# Swapping side chains on a minibinder for a RimJ/RimL acetyltransferase

The target is a RimJ/RimL family protein N-acetyltransferase from Saccharothrix.

Target sequence: MEPVDLKADGFVLDQLTAADAPALLAAVDDDAIGQWLSGYRLPDERAALAFIGYRAWQWAADQRCSWVVRDEDGAIAGEVCLRDLDHHDRNALAVCWTAATHRGRGVAVAALTAALRFGFEEVGLHRVGYRHSVANHASRRVAEKCGFTFEGTLRGAELVHGVHHDLLQWSRLATD

Starting binder: RLERLKEVFKKIFRDWRDDGFFDDDDLDDDDDLEIFADFFLRFMKKNSSPEEYEEFKEFLDELLDDDDFDEFLR

Folding the sequences together gives this model.
């Protein structure tokens, strides 16, 4: 599918370009992002370019809907994705992160709300899941504010830096 | 679907070339493509599901077996 730009109450959700590689690299070079999210370790600009290119390819391959979140000045505020698209069962997993410079400003809630609407209305998803470490209290608040329903604890479900973490599992349905 | 994926991949490769990704003793286009593809595979192996990785790997194997270089660079 082709990418679609979204608006989210003071933010623009659009596509990374090669010109964004230095800013993306700086934004994800953050202990909080590295602590909670695998796959966002970008050691250099080549890795940032690979990330940007792979996001574009995944849109075309129907694997992931992804957006960079930009503030009114065009600065990177974060990213939101609908990943693991299952077109048979019509489900996906939501993932998001907020840049350290933009935390506490409602970026994740605004971006995820817009992405959920797109997923239900344009992609035709039935279910969007959301998972985060039990220790990630900011992500818990995002799930609550976005109207996710708590489903339970996934014991030892994610390996991060050699340690298995318990995850909280949430969901939203198109019928909610 | 295959032709759309080829067009997107060609754009990514051209954007990398234009950004100066291959500044170190630039090779010809065939060598640059193989370096680019290898870098992508390594990145994706670390950053995607096994299903996503295998789909891209199959796409890439098909693309690199295509000797029509003009079609790739269009």
């Amino acid at each position: 599918m082709e990418p679609v730009d979204l608006k989210a109450d003071g933010f623009v959700l659009d596509q990374l370009t090669a010109a964004d590689a230095p800013a993306l690299l700086a934004a994800v070079d953050d202990d909080a992002i590295g602590q909670w999210l695998s796959g966002y370790r970008l050691p250099d600009e080549r890795a940032a370019l690979a990330f940007i290119g792979y996001r574009a390819w995944q849109w075309a391959a129907d694997q992931r809907c992804s957006w960079v979140v930009r503030d009114e000045d065009g600065a990177i505020a974060g990213e939101v994705c609908l990943r693991d698209l299952d077109h048979h069962d019509r489900n996906a997993l939501a993932v998001c992160w907020t840049a350290a410079t933009h935390r506490g400003r409602g970026v994740a809630v605004a971006a995820l709300t817009a992405a959920l609407r797109f997923g239900f209305e344009e992609v035709g998803l039935h279910r969007v899941g959301y998972r985060h470490s039990v220790a990630n209290h900011a992500s818990r608040r995002v799930a609550e504010k976005c109207g996710f329903t708590f489903e339970g604890t996934l014991r030892g479900a994610e390996l991060v830096h050699g340690v298995h973490h318990d995850l909280l599992q949430w969901s939203r349905l198109a019928t909610d | 679907r295959l032709e759309r994926l080829k067009e997107v991949f060609k754009k990514i490769f051209r954007d990398w070339r234009d950004d100066g990704f291959f500044d170190d003793d630039d090779l010809d286009d065939d060598d640059d493509l193989e370096i680019f593809a290898d870098f992508f595979l390594r990145f994706m192996k670390k950053n995607s599901s096994p299903e996503e990785y295998e789909e891209f790997k199959e796409f890439l194997d098909e693309l690199l077996d295509d000797d029509d270089f003009d079609e790739f660079l269009r």

Every structure and binding outcome here is a computed prediction, and none has been measured.

## L5->F, F9->I, F39->P and E55->D

Q: Could these swaps boost predicted binding to the target?

A: No, predicted binding falls. Originally, binder L5 rests on target W57, A60 and A61, F9 grazes target W57, F39 covers target R46, A47 and A50, and E55 hydrogen-bonds to target Q63. The mutant has no reliable pose. Proline may disrupt the binder's second helix, but no swap can be singled out.

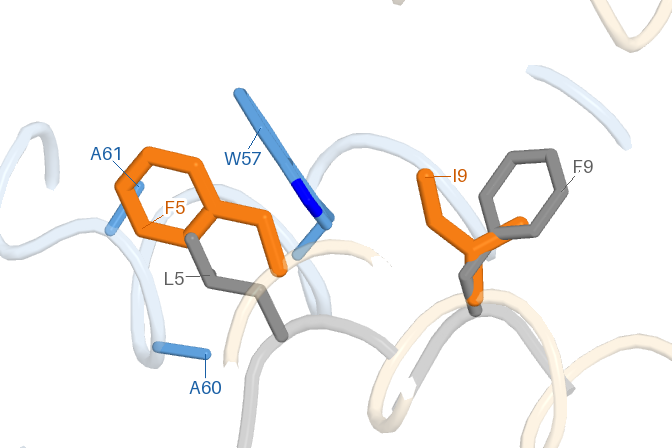
L5->F and F9->I near target W57, A60 and A61, with old side chains gray, new ones orange and target residues blue. Dashes in these pictures mark polar contacts in a single prediction; some don't hold up in repeat predictions, and the text doesn't count them.

## F40->Q

Q: Is binding increased, decreased or unchanged by F40->Q?

A: Decreased, in the prediction. In the binder's second helix, F40 spans target A50, G53 and Y54, while glutamine keeps only A50. Losing the ring's broad nonpolar cover probably costs something in this setting.

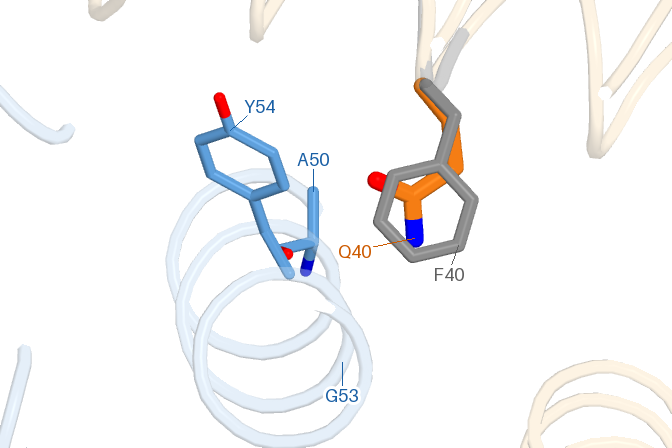
F40->Q beside target A50, G53 and Y54.

## R1->W, R4->N, S48->Y and E52->T

Q: How does binding shift, if at all, with this mutant?

A: Predicted binding shifts sharply downward. Before the swaps, binder R1 hydrogen-bonds to the backbone of target A61, R4 brushes target E2, S48 hydrogen-bonds to target Y54, and E52 leans on target Q63. No dependable pose emerges afterward, leaving the cause open.

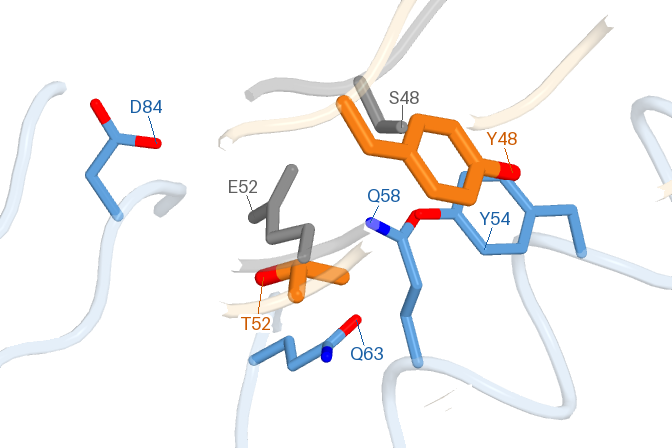
S48->Y and E52->T overlaid on the earlier pose, near target Y54, Q58, Q63 and D84.

## M44->F

Q: Could M44->F strengthen modelled binding?

A: No, it is predicted to weaken binding greatly. Binder M44, in the second helix, lies against target Y54, and the mutant cannot be placed with confidence. A flexible methionine may fit here more easily than a rigid ring.

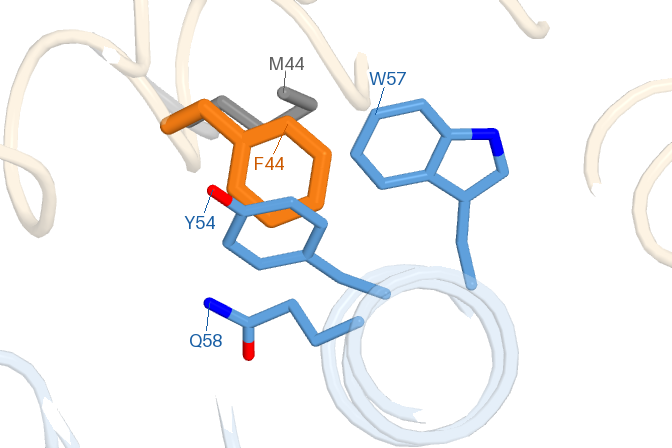
M44->F overlaid on the earlier pose, near target Y54, W57 and Q58.

## I12->Y, D15->Q, F21->A and F40->Q

Q: Would you class binding after these swaps as increased, decreased or unchanged?

A: Increased, as modelled, and this mutant becomes the best design so far. In the binder's first helix, I12 meets only target G53, whereas tyrosine also reaches I52 and A56. Binder Q15 skims target A18, as the aspartate did. Binder A21 keeps target R46 but gives up L49. Binder Q40 trades target G53 and Y54 for a hydrogen bond to the backbone of A50.

The tyrosine's wider cover is a plausible benefit, though it is not isolated. F40->Q is unfavorable alone, so either its companions outweigh it or they change how it fits.

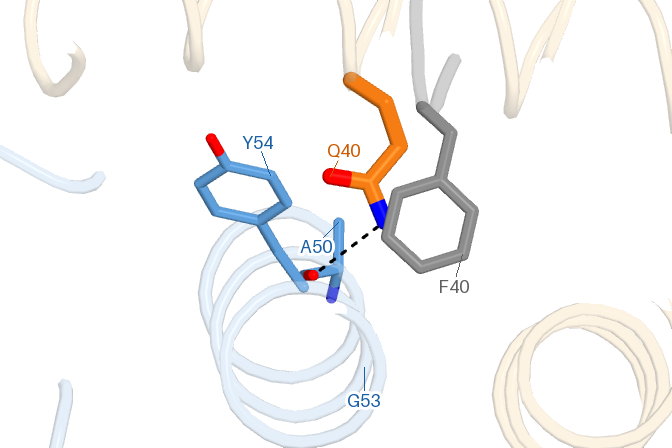
F40->Q with target A50, G53 and Y54.

## S49->T

Q: Which way, if any, does S49->T move binding?

A: Upward, by prediction, so T49 joins the best design so far. This binder loop residue exchanges a hydrogen bond to target D84 for packing against it. Nearby, binder K46 and N47 pick up target S38, while binder Q40 leaves target A50. The added methyl group may help settle the loop.

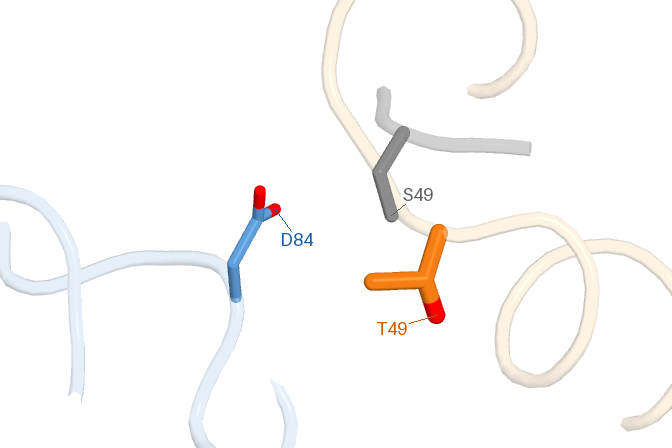
S49->T beside target D84.

## F9->L, Y12->F, G20->P and S48->A

Q: Could this combination boost computed binding?

A: No, it is predicted to reduce binding severely. Binder L9 loses the phenylalanine's contact with target W57, while F12 keeps the tyrosine's partners. Binder position 20 stays clear of the target, and A48 now rests on target Y54. Binder W16 also loses its hold on target A50 and its hydrogen bond to the R46 backbone. Weaker anchoring of the first helix may be responsible, but the swaps cannot be separated.

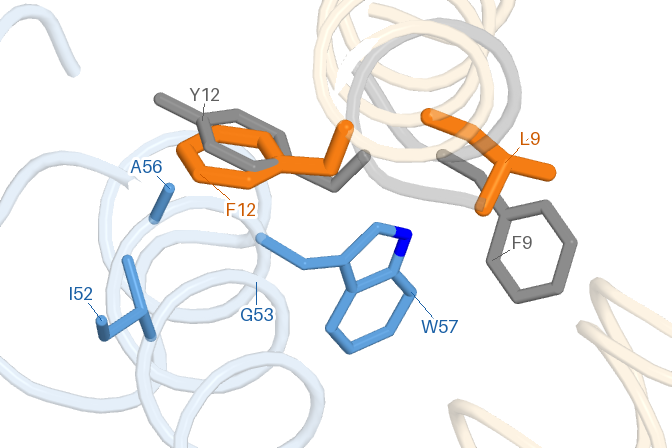
Y12->F and F9->L near target I52, G53, A56 and W57.

## L5->F

Q: Does L5->F alone leave binding increased, decreased or unchanged?

A: Greatly decreased, in the model. Leucine in the binder's first helix fits against target W57, A60 and A61, but phenylalanine keeps only W57. The binder shifts, and its R4 loses a salt bridge to target E2. The ring seems too bulky for this spot.

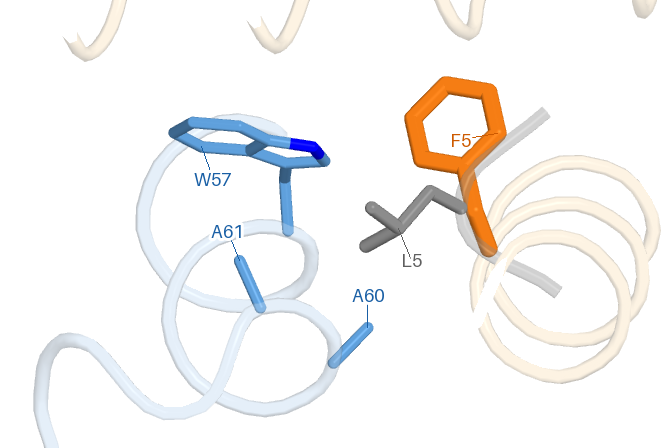
L5->F beside target W57, A60 and A61.

## F9->Y, L27->R, F39->M and F59->D

Q: How does binding respond, if at all, to these swaps?

A: It is predicted to drop, and the binder repositions. Binder Y9 keeps target W57 and adds a hydrogen bond to the G53 backbone. Binder R27 brings positive charge near target R46. Binder M39 meets only target R46, where phenylalanine covered L42, A47, A50 and F51. Binder D59 hydrogen-bonds to target W57 instead of packing on it. The new bonds apparently fail to offset repulsion and lost nonpolar cover.

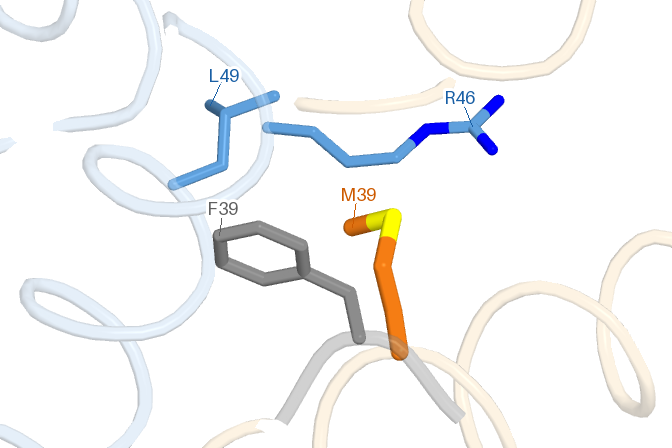
F39->M near target R46 and L49, with the old binder overlaid on the new pose.

## R4->F, F36->T, K46->Q and E52->V

Q: Could these swaps tighten modelled binding?

A: No, predicted binding is far weaker. They replace binder R4, which pairs with target E2, and binder F36, K46 and E52, which touch target A50, S38 and Q63 respectively. Valine removes a negative charge near target D84, but without a trustworthy pose the individual effects are unknown.

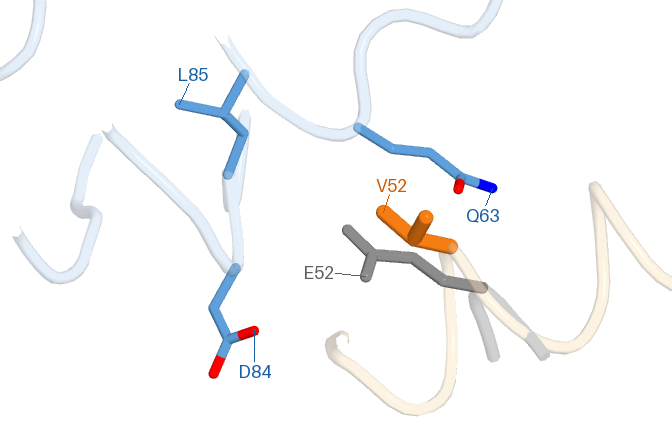
E52->V overlaid on the earlier pose, near target Q63, D84 and L85.

## N47->E

Q: Is the effect of N47->E an increase, a decrease or no change?

A: A predicted increase, and E47 is carried into the best design so far. This binder loop residue gives up a hydrogen bond to the backbone of target S38, while its own backbone stays bonded to target R64 and R83. Glutamate adds salt bridges to target R55 and R64, and both packs against and hydrogen-bonds to target Y54. Its length and negative charge appear well matched to this arginine-rich patch.

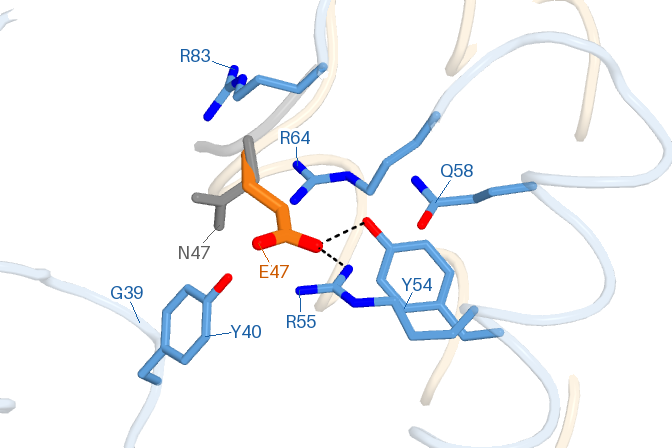
N47->E among target Y54, R55, R64 and R83.

## F59->V

Q: Where does binding go, if anywhere, with F59->V?

A: Steeply downward, as computed. In the binder's third helix, valine still touches target W57, but binder F9 loses that tryptophan and binder E47 loses its hydrogen bond to target Y54. The larger ring may support the surrounding packing in a way valine cannot.

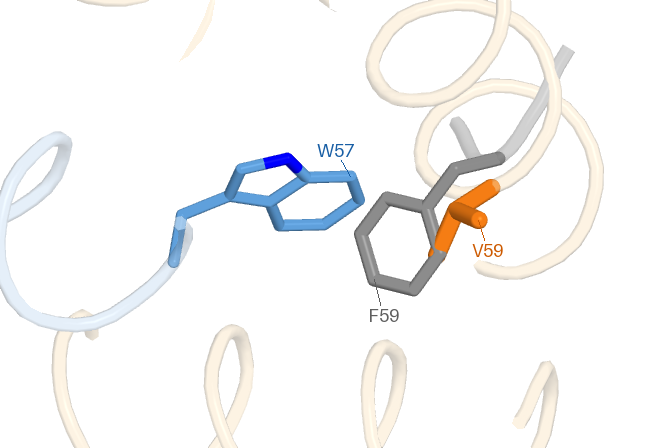
F59->V beside target W57, with the old binder overlaid on the new pose.

## R1->M

Q: Could R1->M improve computed binding?

A: No, predicted binding stays about level, and the swap is not kept. Binder R1 hydrogen-bonds to the backbone of target A60 and A61 and forms a salt bridge with target D62. Methionine makes no lasting contact. Such bonds may be worth little at an exposed chain end, where water competes for them.

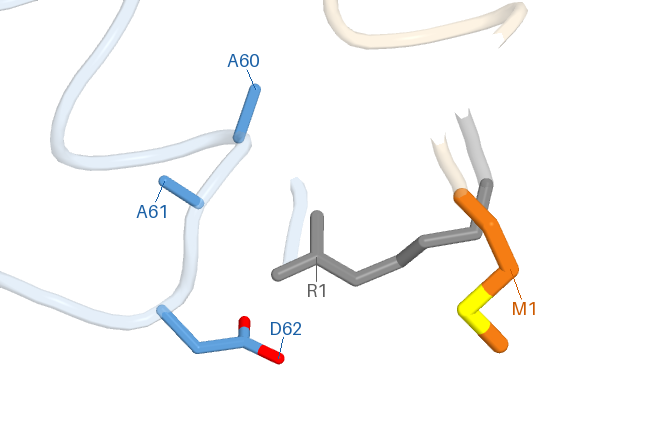
R1->M near target A60, A61 and D62.

## F39->E

Q: With F39->E, is binding increased, decreased or unchanged?

A: Decreased, by prediction. Binder F39 lies over target R46, A47 and A50. Glutamate keeps the alanines but loses R46, forming no salt bridge despite the opposite charge. Binder E47 also parts from target Y54. This patch seems to prefer a broad nonpolar face.

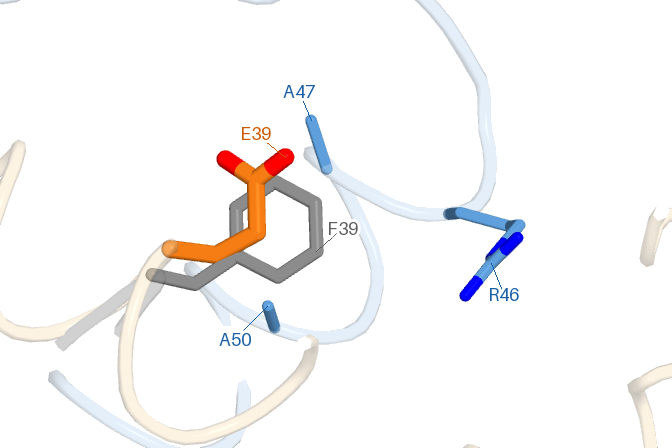
F39->E beside target R46, A47 and A50.

## V8->S

Q: How does binding shift, if at all, with V8->S?

A: The predicted shift is strongly downward. Binder V8, in the first helix, sits against target A56, and the mutant finds no convincing pose. Serine is smaller and polar, so it probably fills this nonpolar spot poorly.

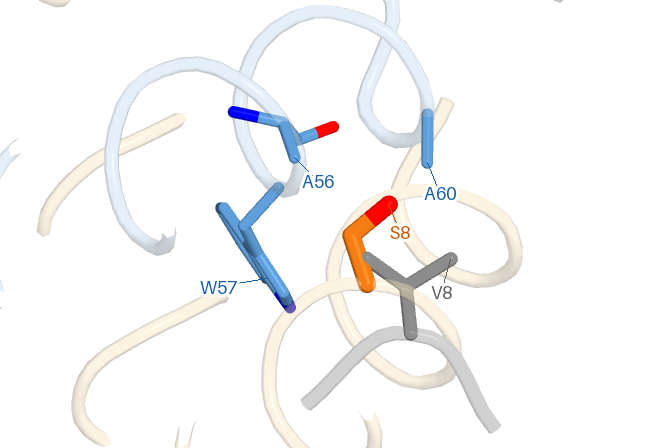
V8->S overlaid on the earlier pose, near target A56, W57 and A60.

## M44->F, K46->E, E47->N and F59->V

Q: Could this set of swaps boost predicted binding?

A: No, modelled binding drops a great deal. Binder F44 adds target W57 to its contact with Y54, and V59 still touches target W57. However, binder E46 loses the lysine's contact with target G39, and N47 gives up the glutamate's salt bridges and hydrogen bonds. Earlier single swaps favor methionine at 44, glutamate at 47 and phenylalanine at 59, so several losses may combine.

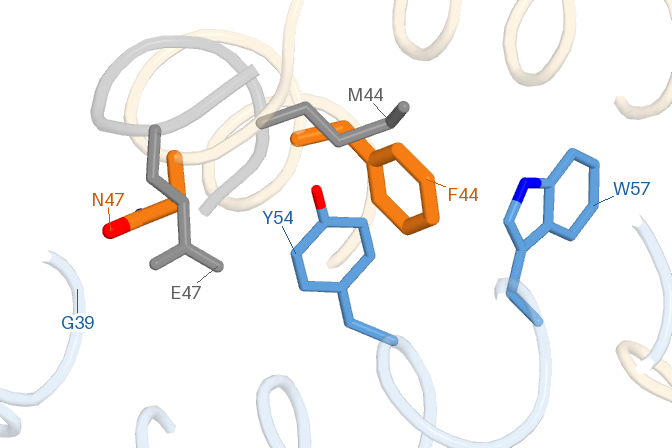
E47->N and M44->F near target G39, Y54 and W57, with the old binder overlaid on the new pose.

## E55->K

Q: Would you expect increased, decreased or unchanged binding from E55->K?

A: Markedly decreased, in the prediction. Binder E55, in the third helix, hydrogen-bonds to target Q63, while lysine only grazes A61 and Q63. Binder F9 also loses target W57, and binder E47 loses its hydrogen bond to target Y54. Lysine cannot accept a hydrogen bond as glutamate does, which may loosen this edge of the interface.

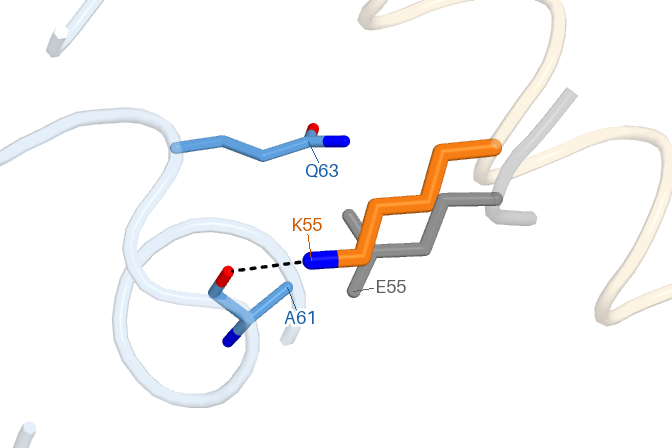
E55->K near target A61 and Q63.

## E47->K

Q: What does E47->K do to binding, if anything?

A: Predicted binding falls sharply, and no reliable pose remains. Binder E47 pairs with target R55 and R64, so lysine would probably turn attraction into repulsion. This fits the advantage of glutamate over neutral asparagine here.

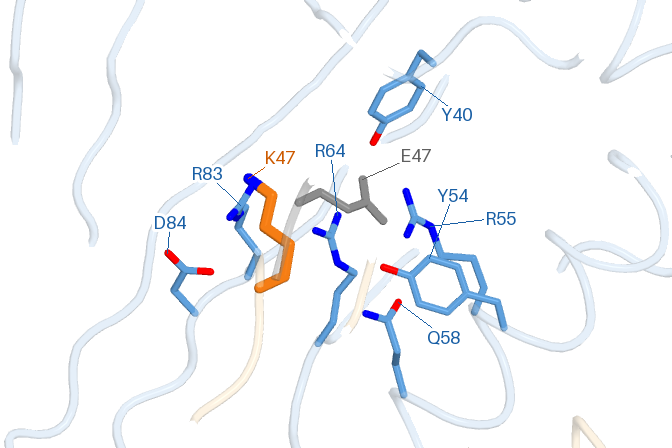
E47->K overlaid on the earlier pose, near target Y54, R55, R64 and R83.

## What this target wants from a binder

The best design overall carries I12->Y, D15->Q, F21->A, F40->Q, S49->T and N47->E. Its modelled interface is confident, and its predicted binding is far better than the starting binder's.

Final binder: RLERLKEVFKKYFRQWRDDGAFDDDDLDDDDDLEIFADFQLRFMKKESTPEEYEEFKEFLDELLDDDDFDEFLR

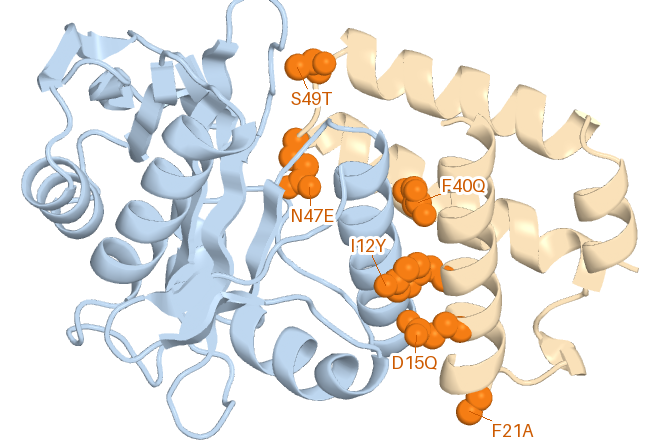
The whole final complex, with the target pale blue, the binder pale orange and side chains that differ from the start as orange spheres.

The predictions favor well-fitted nonpolar cover along the target helix from R46 to A61. Single swaps support medium-sized side chains at binder L5 and V8, near target A56 to A61, and a flexible M44 against target Y54. They support aromatic rings at binder F39, over target R46 to A50, and F59, on target W57. Binder F9, Y12, W16, F43 and F56 extend this cover, though none is tested alone.

Around that core, the predictions favor glutamate at binder 47, facing target Y54, R55 and R64, glutamate at 55 for target Q63, and threonine at 49 beside target D84. Binder R1 appears replaceable.

They argue against phenylalanine at binder 5 or 44, serine at 8, glutamate at 39, valine at 59, and lysine at 47 or 55. Glutamine at 40 is favored only as part of its group of swaps.